# Reading a binder interface on a ubiquinol-cytochrome c chaperone domain

The target is a ubiquinol-cytochrome c chaperone domain-containing protein from Alphaproteobacteria.

Target sequence: MLTWLFNRNDSRRKASELYGAVVALARRRELYADMGVADTPEGRYEALVMSLFLVLERLRGEGEEATAHAQALIEAFVTDMDDNMREMGVGDLTVPKKVKKAAAALYDRADVYRAALSVEGNGELAAVLSRLIPATEGATLDGQALAEDVRAQVARLAAVPLAAVIAGELTA

Starting binder, the first template: QESEEEKKKAKAFLRILRDALENGETFSSEEIFEFYLELYTMAQMFDLDDELAEIIEEALELLDEYEEELEEEEEAQ

Every structure and every binding outcome below was computed by a model rather than measured in a laboratory.

## The end of helix 2 and the loop after it

The first mutant carried two substitutions, F46L and L48I, both in the loop that follows the binder's helix 2. Its affinity was predicted to go down. In the template, F46 held the target's R60 through a backbone hydrogen bond, and L46 kept that bond, as a backbone contact can when only the side chain changes. L48 had packed on the target's Y107, whereas I48 had no lasting contact. Nearby, the binder's Q44 let go of L56 and I74 and touched Y107 instead. The lost leucine packing may explain part of the decline, but the two substitutions cannot be separated. The template stayed as it was.

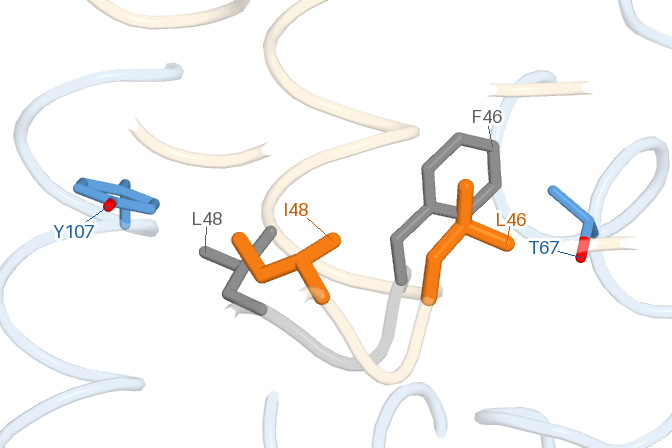
Close-up of F46L and L48I near target residues T67 and Y107, with the old side chains in gray, the new ones in orange and the target in blue. Each close-up shows one of several predicted models, with close polar atoms joined by dashes; the description keeps to bonds found in a majority of the models.

The next mutant paired M45Y, near the end of helix 2, with E67W on helix 3. In terms of binding the target, these substitutions presumably made the binder far inferior to the template. M45 had sat among L56, L59, R60 and A70 of the target, a largely greasy setting that suits a slim, flexible side chain. E67 had rested against P96. The model could not place the mutant reliably, so there are no new contacts to compare. Tyrosine's rigid, bulkier ring may have fitted poorly at 45, but tryptophan at 67 could equally be to blame. Neither substitution was kept.

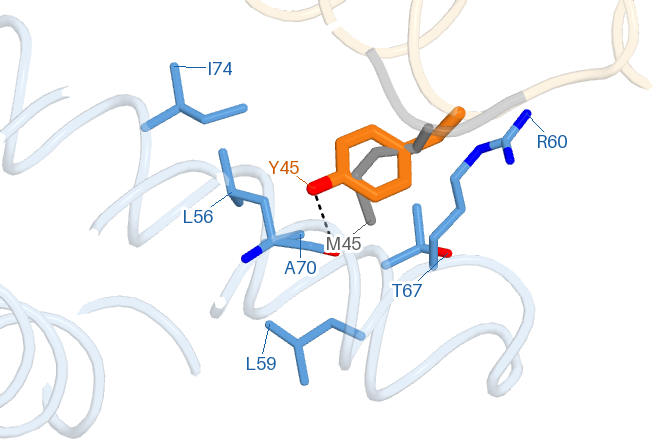
Close-up of M45Y, with target residues L56, L59, R60, T67, A70 and I74.

Y40H and Q44Y came together, one helical turn apart on helix 2. The predicted interaction between the target and this mutant suffered badly. Y40 had lain across K100, A103 and A104; H40 touched V99 and A103 and formed hydrogen bonds to Y107. Q44 had packed on L56 and I74, with its backbone bonded to R60 and R114. Y44 packed on L56, L106, Y107 and A110, but those backbone bonds were gone. Elsewhere, I32 came away from P96. New contacts evidently did not make up for the old ones, perhaps because the smaller histidine covered less of the surface around K100. The template was unchanged.

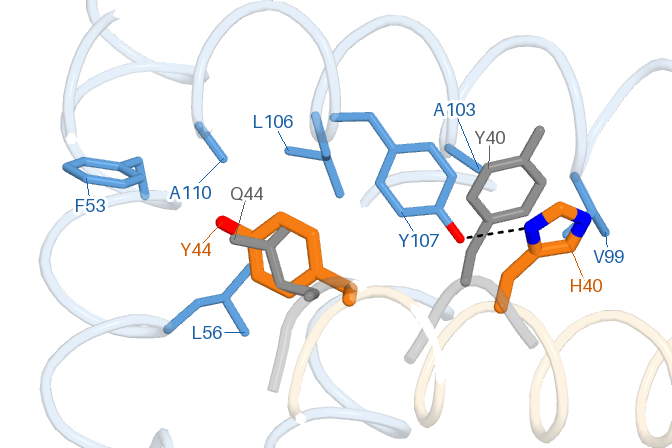
Close-up of Y40H and Q44Y, with target residues F53, L56, V99, A103, L106, Y107 and A110.

## The middle of helix 2

L37Q changed a single residue halfway along helix 2. As far as binding the target went, it was predicted to be strongly detrimental. L37 had packed on the target's Q71, I74 and E75. The model gave no dependable position for Q37, so what replaced those contacts is unknown. A likely reason is polarity: glutamine is about as long as leucine, but burying its amide against I74 costs more than burying a plain hydrocarbon chain. Leucine stayed in the template.

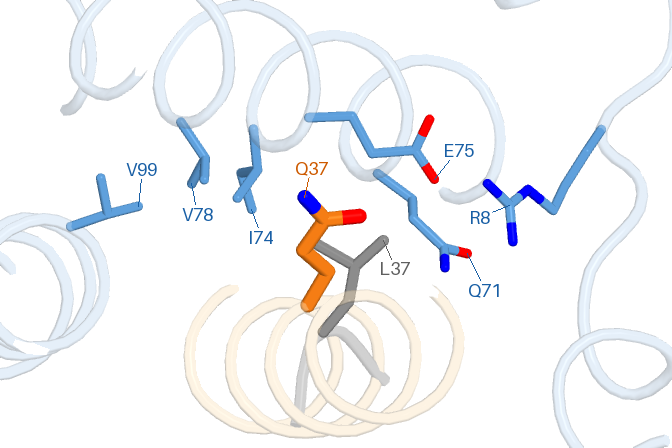
Close-up of L37Q, with target residues R8, Q71, I74, E75, V78 and V99.

One turn further on, T41L replaced a small, partly polar side chain with a larger, greasy one. So here's the deal with this mutant: it was predicted to bind the target far worse. T41 had packed on the target's Q71, and no trustworthy pose was obtained for L41. Leucine's extra bulk may not have fitted in the space threonine filled, although without a pose this remains a guess. The template kept T41.

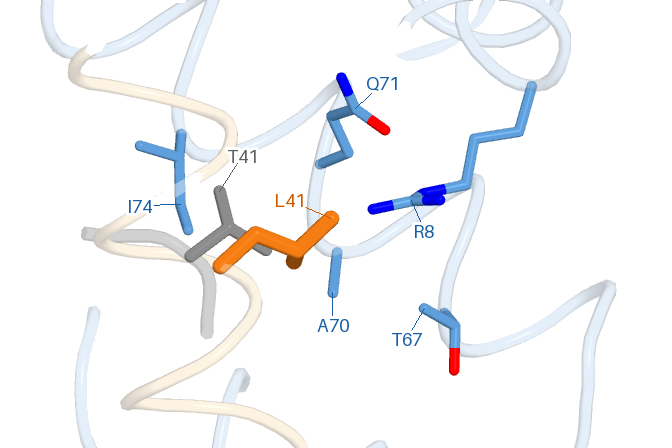
Close-up of T41L, with target residues R8, T67, A70, Q71 and I74.

## The outer helices

E67V returned to helix 3, this time as a lone substitution. Its affinity was predicted to go up. E67 had packed on P96 of the target; V67 packed on the neighboring K97 instead. Around it, the binder's L70 reached L93, and E71 added packing on K97 to its existing salt bridge, while F33 lost touch with V95. Valine is small and nonpolar, which may suit close packing here better than a charged glutamate. This substitution was carried forward, so V67 belongs to the template from here on.

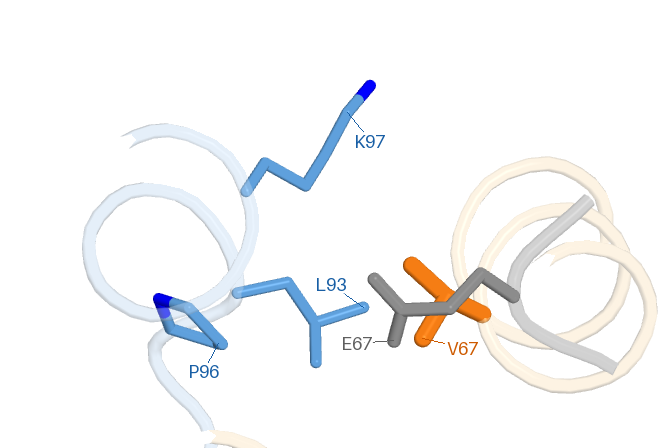
Close-up of E67V, with target residues L93, P96 and K97.

F13L and L17A both fell on helix 1. In terms of binding the target, they presumably made the binder inferior to the template. F13 had only grazed L2 of the target, and L13 only grazed L5. L17 had packed on L2, but A17 had no stable partner. K9 also gave up its salt bridge with E64 and packed on W4, and F35 left L2. Alanine's short side chain probably could not span the gap that leucine had filled, though F13L may have contributed. Both changes were dropped.

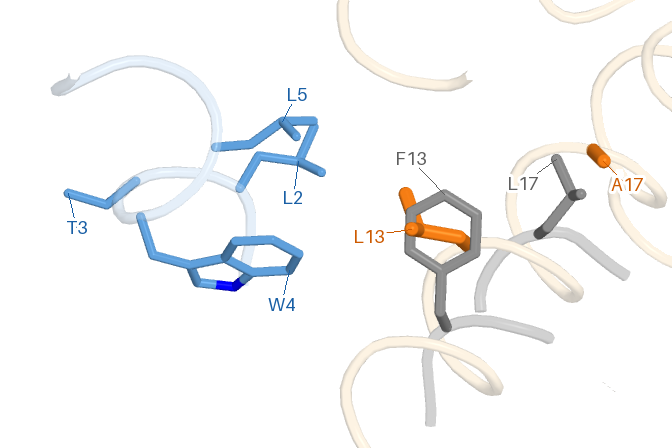
Close-up of F13L and L17A, with target residues L2, T3, W4 and L5.

E68D shortened an acidic side chain on helix 3. The predicted interaction with the target was essentially unaffected. Neither E68 nor D68 had a steady target contact; the only recorded shift was E71 gaining some packing on L93. A residue that keeps its charge and touches nothing would be expected to matter little. The template kept E68.

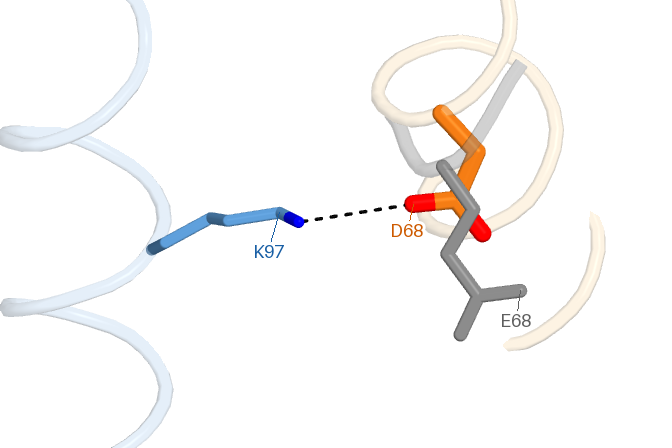
Close-up of E68D near target residue K97.

## Across helix 2 to helix 3

The next mutant joined F27L, in the loop before helix 2, to Y40E. As far as binding the target went, the pair was predicted to be severely detrimental. F27 had no steady contact, and L27 merely brushed L2. Y40 had packed on K100, A103 and A104, while E40 kept only A103. Glutamate's negative charge might have been expected to pair with K100, yet no salt bridge appeared. Loss of the broad aromatic ring is the likelier cause, with the caveat that F27L came along. Y36 also left P96, and E38 left W4. The template did not change.

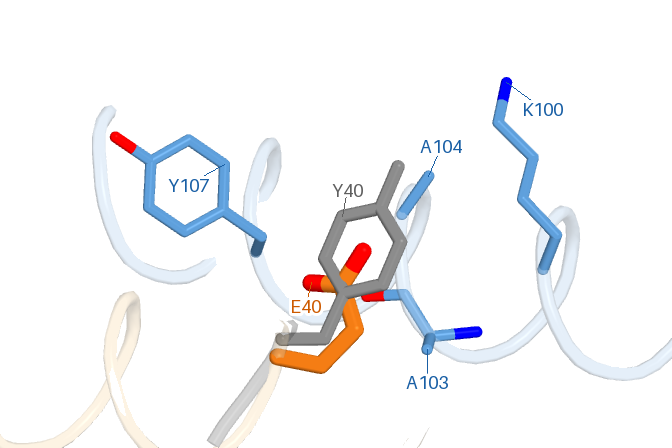
Close-up of Y40E, with target residues K100, A103, A104 and Y107.

E71D trimmed another acid on helix 3. So here's the deal with this mutant: it was predicted to bind the target about the same. E71 had both packed on K97 and formed a salt bridge with it. D71 lost the packing but kept the salt bridge, which probably explains why so little changed. E71 remained in the template.

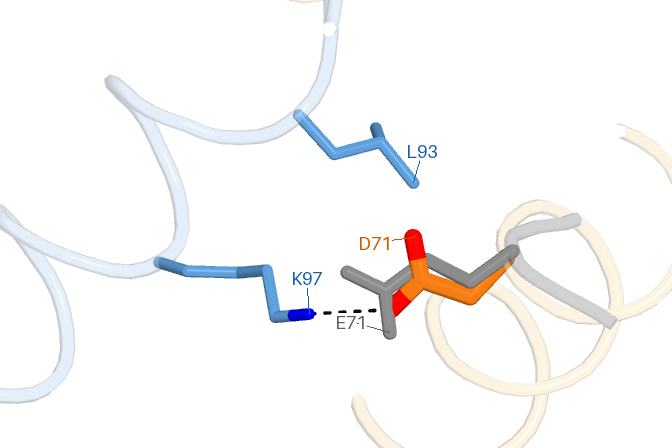
Close-up of E71D, with target residues L93 and K97.

F33Y and E38G changed two places on helix 2. The mutant's affinity was predicted to stay level. F33 had packed on the target's E75 and V99. Y33 kept both, added M88, V95 and P96, and formed a hydrogen bond to E75. E38 had packed on W4, and its side chain had made a hydrogen bond to the backbone of L5; G38, with no side chain to offer, barely met L5 and Q71. The gains at 33 may have offset the losses at 38, but the pair cannot settle that. Neither change was adopted.

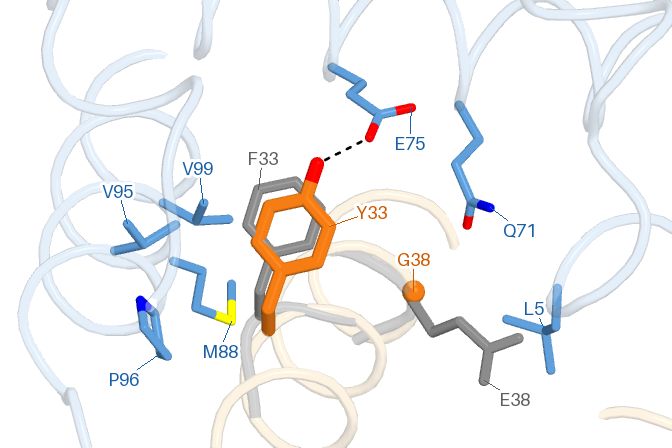
Close-up of F33Y and E38G, with target residues L5, Q71, E75, M88, V95, P96 and V99.

F33M tested position 33 by itself. In terms of binding the target, it presumably left the binder on par with the template. M33 held on to V99, gave up E75, and reached M88 and P96. Nearby, L37 exchanged I74 for V99, and Y40 came off K100. Methionine is also large and nonpolar, which probably let it stand in for phenylalanine. The template kept F33.

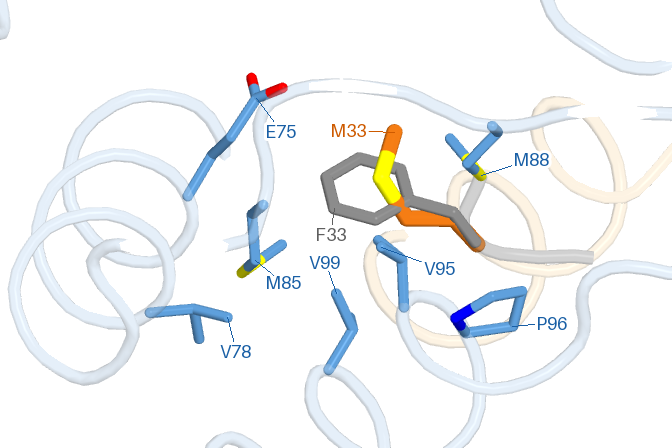
Close-up of F33M, with target residues E75, V78, M85, M88, V95, P96 and V99.

## From the N-terminus back to position 44

E2F put an aromatic ring near the start of helix 1. The predicted interaction with the target suffered. E2 had only skimmed G61, and F2 found no lasting contact. L48 also lost its packing on Y107. These small shifts do not really explain the decline. E2 stayed.

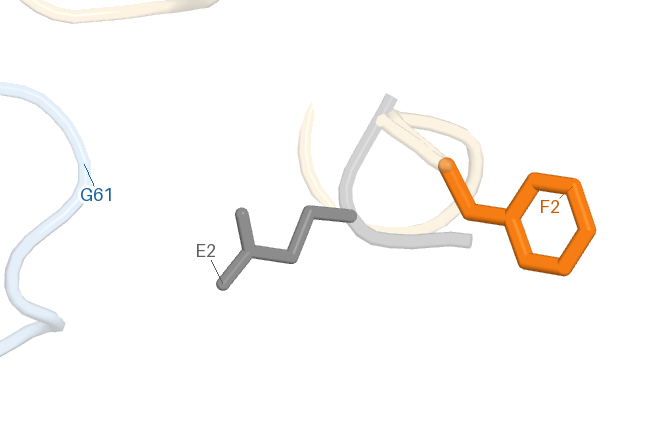
Close-up of E2F near target residue G61.

Q44I, near the end of helix 2, was combined with A59V on helix 3. As far as binding the target went, the pair was predicted to be beneficial. Q44 had packed on L56 and I74, with backbone hydrogen bonds to R60 and R114. I44 packed on L106 and Y107 and kept the backbone bond to R114. Neither A59 nor V59 had a steady contact. Isoleucine's nonpolar side chain probably suits L106 and Y107 better than glutamine's polar one, but A59V may have helped in ways the contacts do not show. Both substitutions were carried forward, so the template now held I44, V59 and V67.

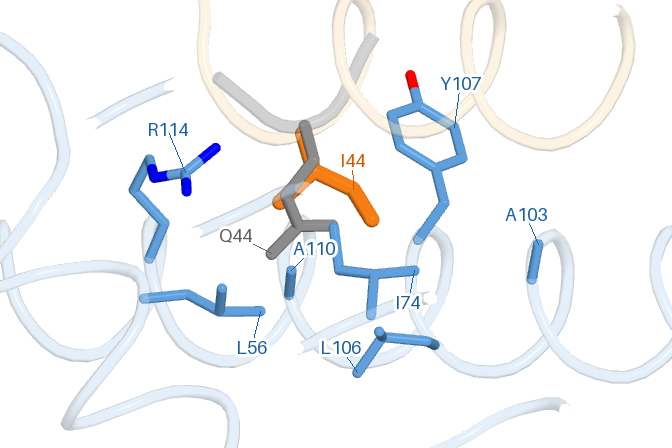
Close-up of Q44I, with target residues L56, I74, A103, L106, Y107, A110 and R114.

E2P on helix 1 arrived with A53Q on helix 3. So here's the deal with this mutant: it was predicted to bind the target about the same. E2 had lightly touched G63, and P2 lightly touched G61. Position 53 had no steady contact before or after. With so little at stake at either site, a level result is unsurprising. The template kept E2 and A53.

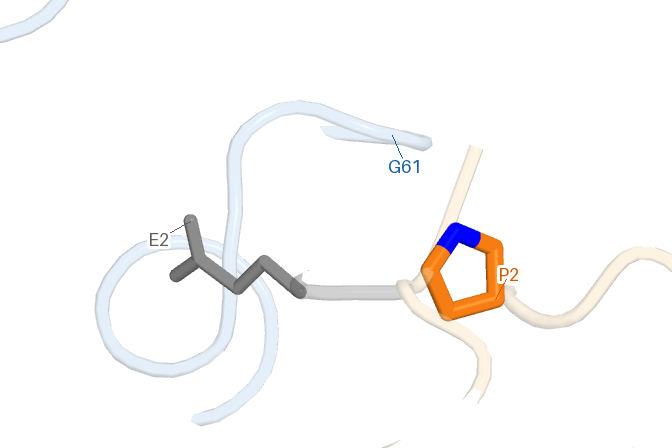
Close-up of E2P near target residue G61, with the old binder laid onto the new pose.

E38T revisited helix 2 with a shorter, uncharged side chain. Its affinity was predicted to hold steady. E38 had packed on L5, and its side chain had bonded to the L5 backbone. T38 lost that hydrogen bond but packed on both W4 and L5. The added packing may have compensated. E38 was retained.

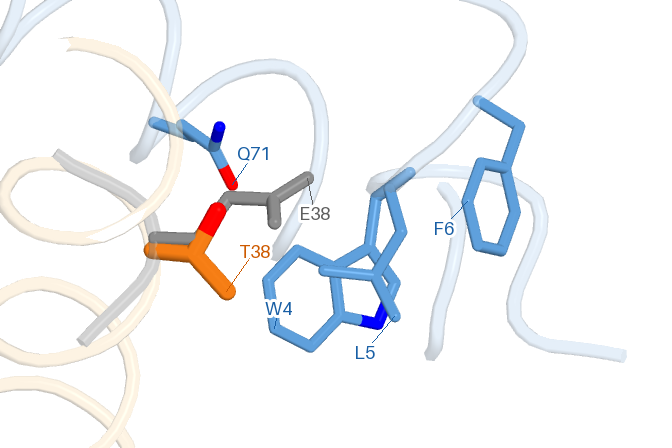
Close-up of E38T, with target residues W4, L5, F6 and Q71.

## The resulting design

The overall best was the template carrying E67V, Q44I and A59V, predicted to bind far better than the starting binder.

Final sequence: QESEEEKKKAKAFLRILRDALENGETFSSEEIFEFYLELYTMAIMFDLDDELAEIIEEVLELLDEYVEELEEEEEAQ

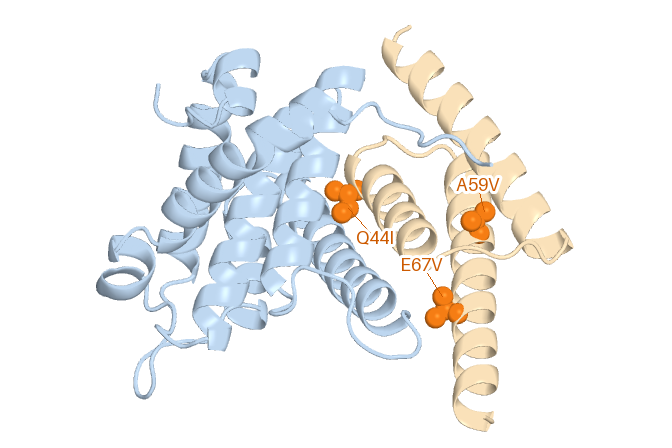
The whole final complex, with the target in pale blue, the binder in pale orange and the side chains that differ from the start as orange spheres.

## What this target wants from a binder

The predictions favor a helix 2 that presents a mostly nonpolar face. Position 37 wants leucine against I74, and 41 wants threonine rather than leucine. Position 40 appears to want tyrosine over K100, A103 and A104: histidine and glutamate both fared far worse, though each came with a second change. Position 33 is more forgiving, accepting phenylalanine or methionine, and tyrosine when paired with E38G. Methionine looks suitable at 45, but its only replacement was tested alongside E67W.

At 44, isoleucine near L106 and Y107 is promising, with A59V sharing the credit. Tyrosine there, paired with Y40H, did badly, so greasiness alone is no guarantee. On helix 3, valine is favored at 67, and an acid at 71 should be kept to pair with K97; glutamate and aspartate served about equally.

Other charge pairs in the final model, K9 with E64, E34 with R8 and R12, and D64 with K100, are sensible to preserve, though none was tested directly. Avoid placing a polar amide at 37, shrinking L17 where it meets L2, or adding an aromatic ring at position 2. Positions 38 and 68 tolerated the changes tried, so they offer room for other design needs.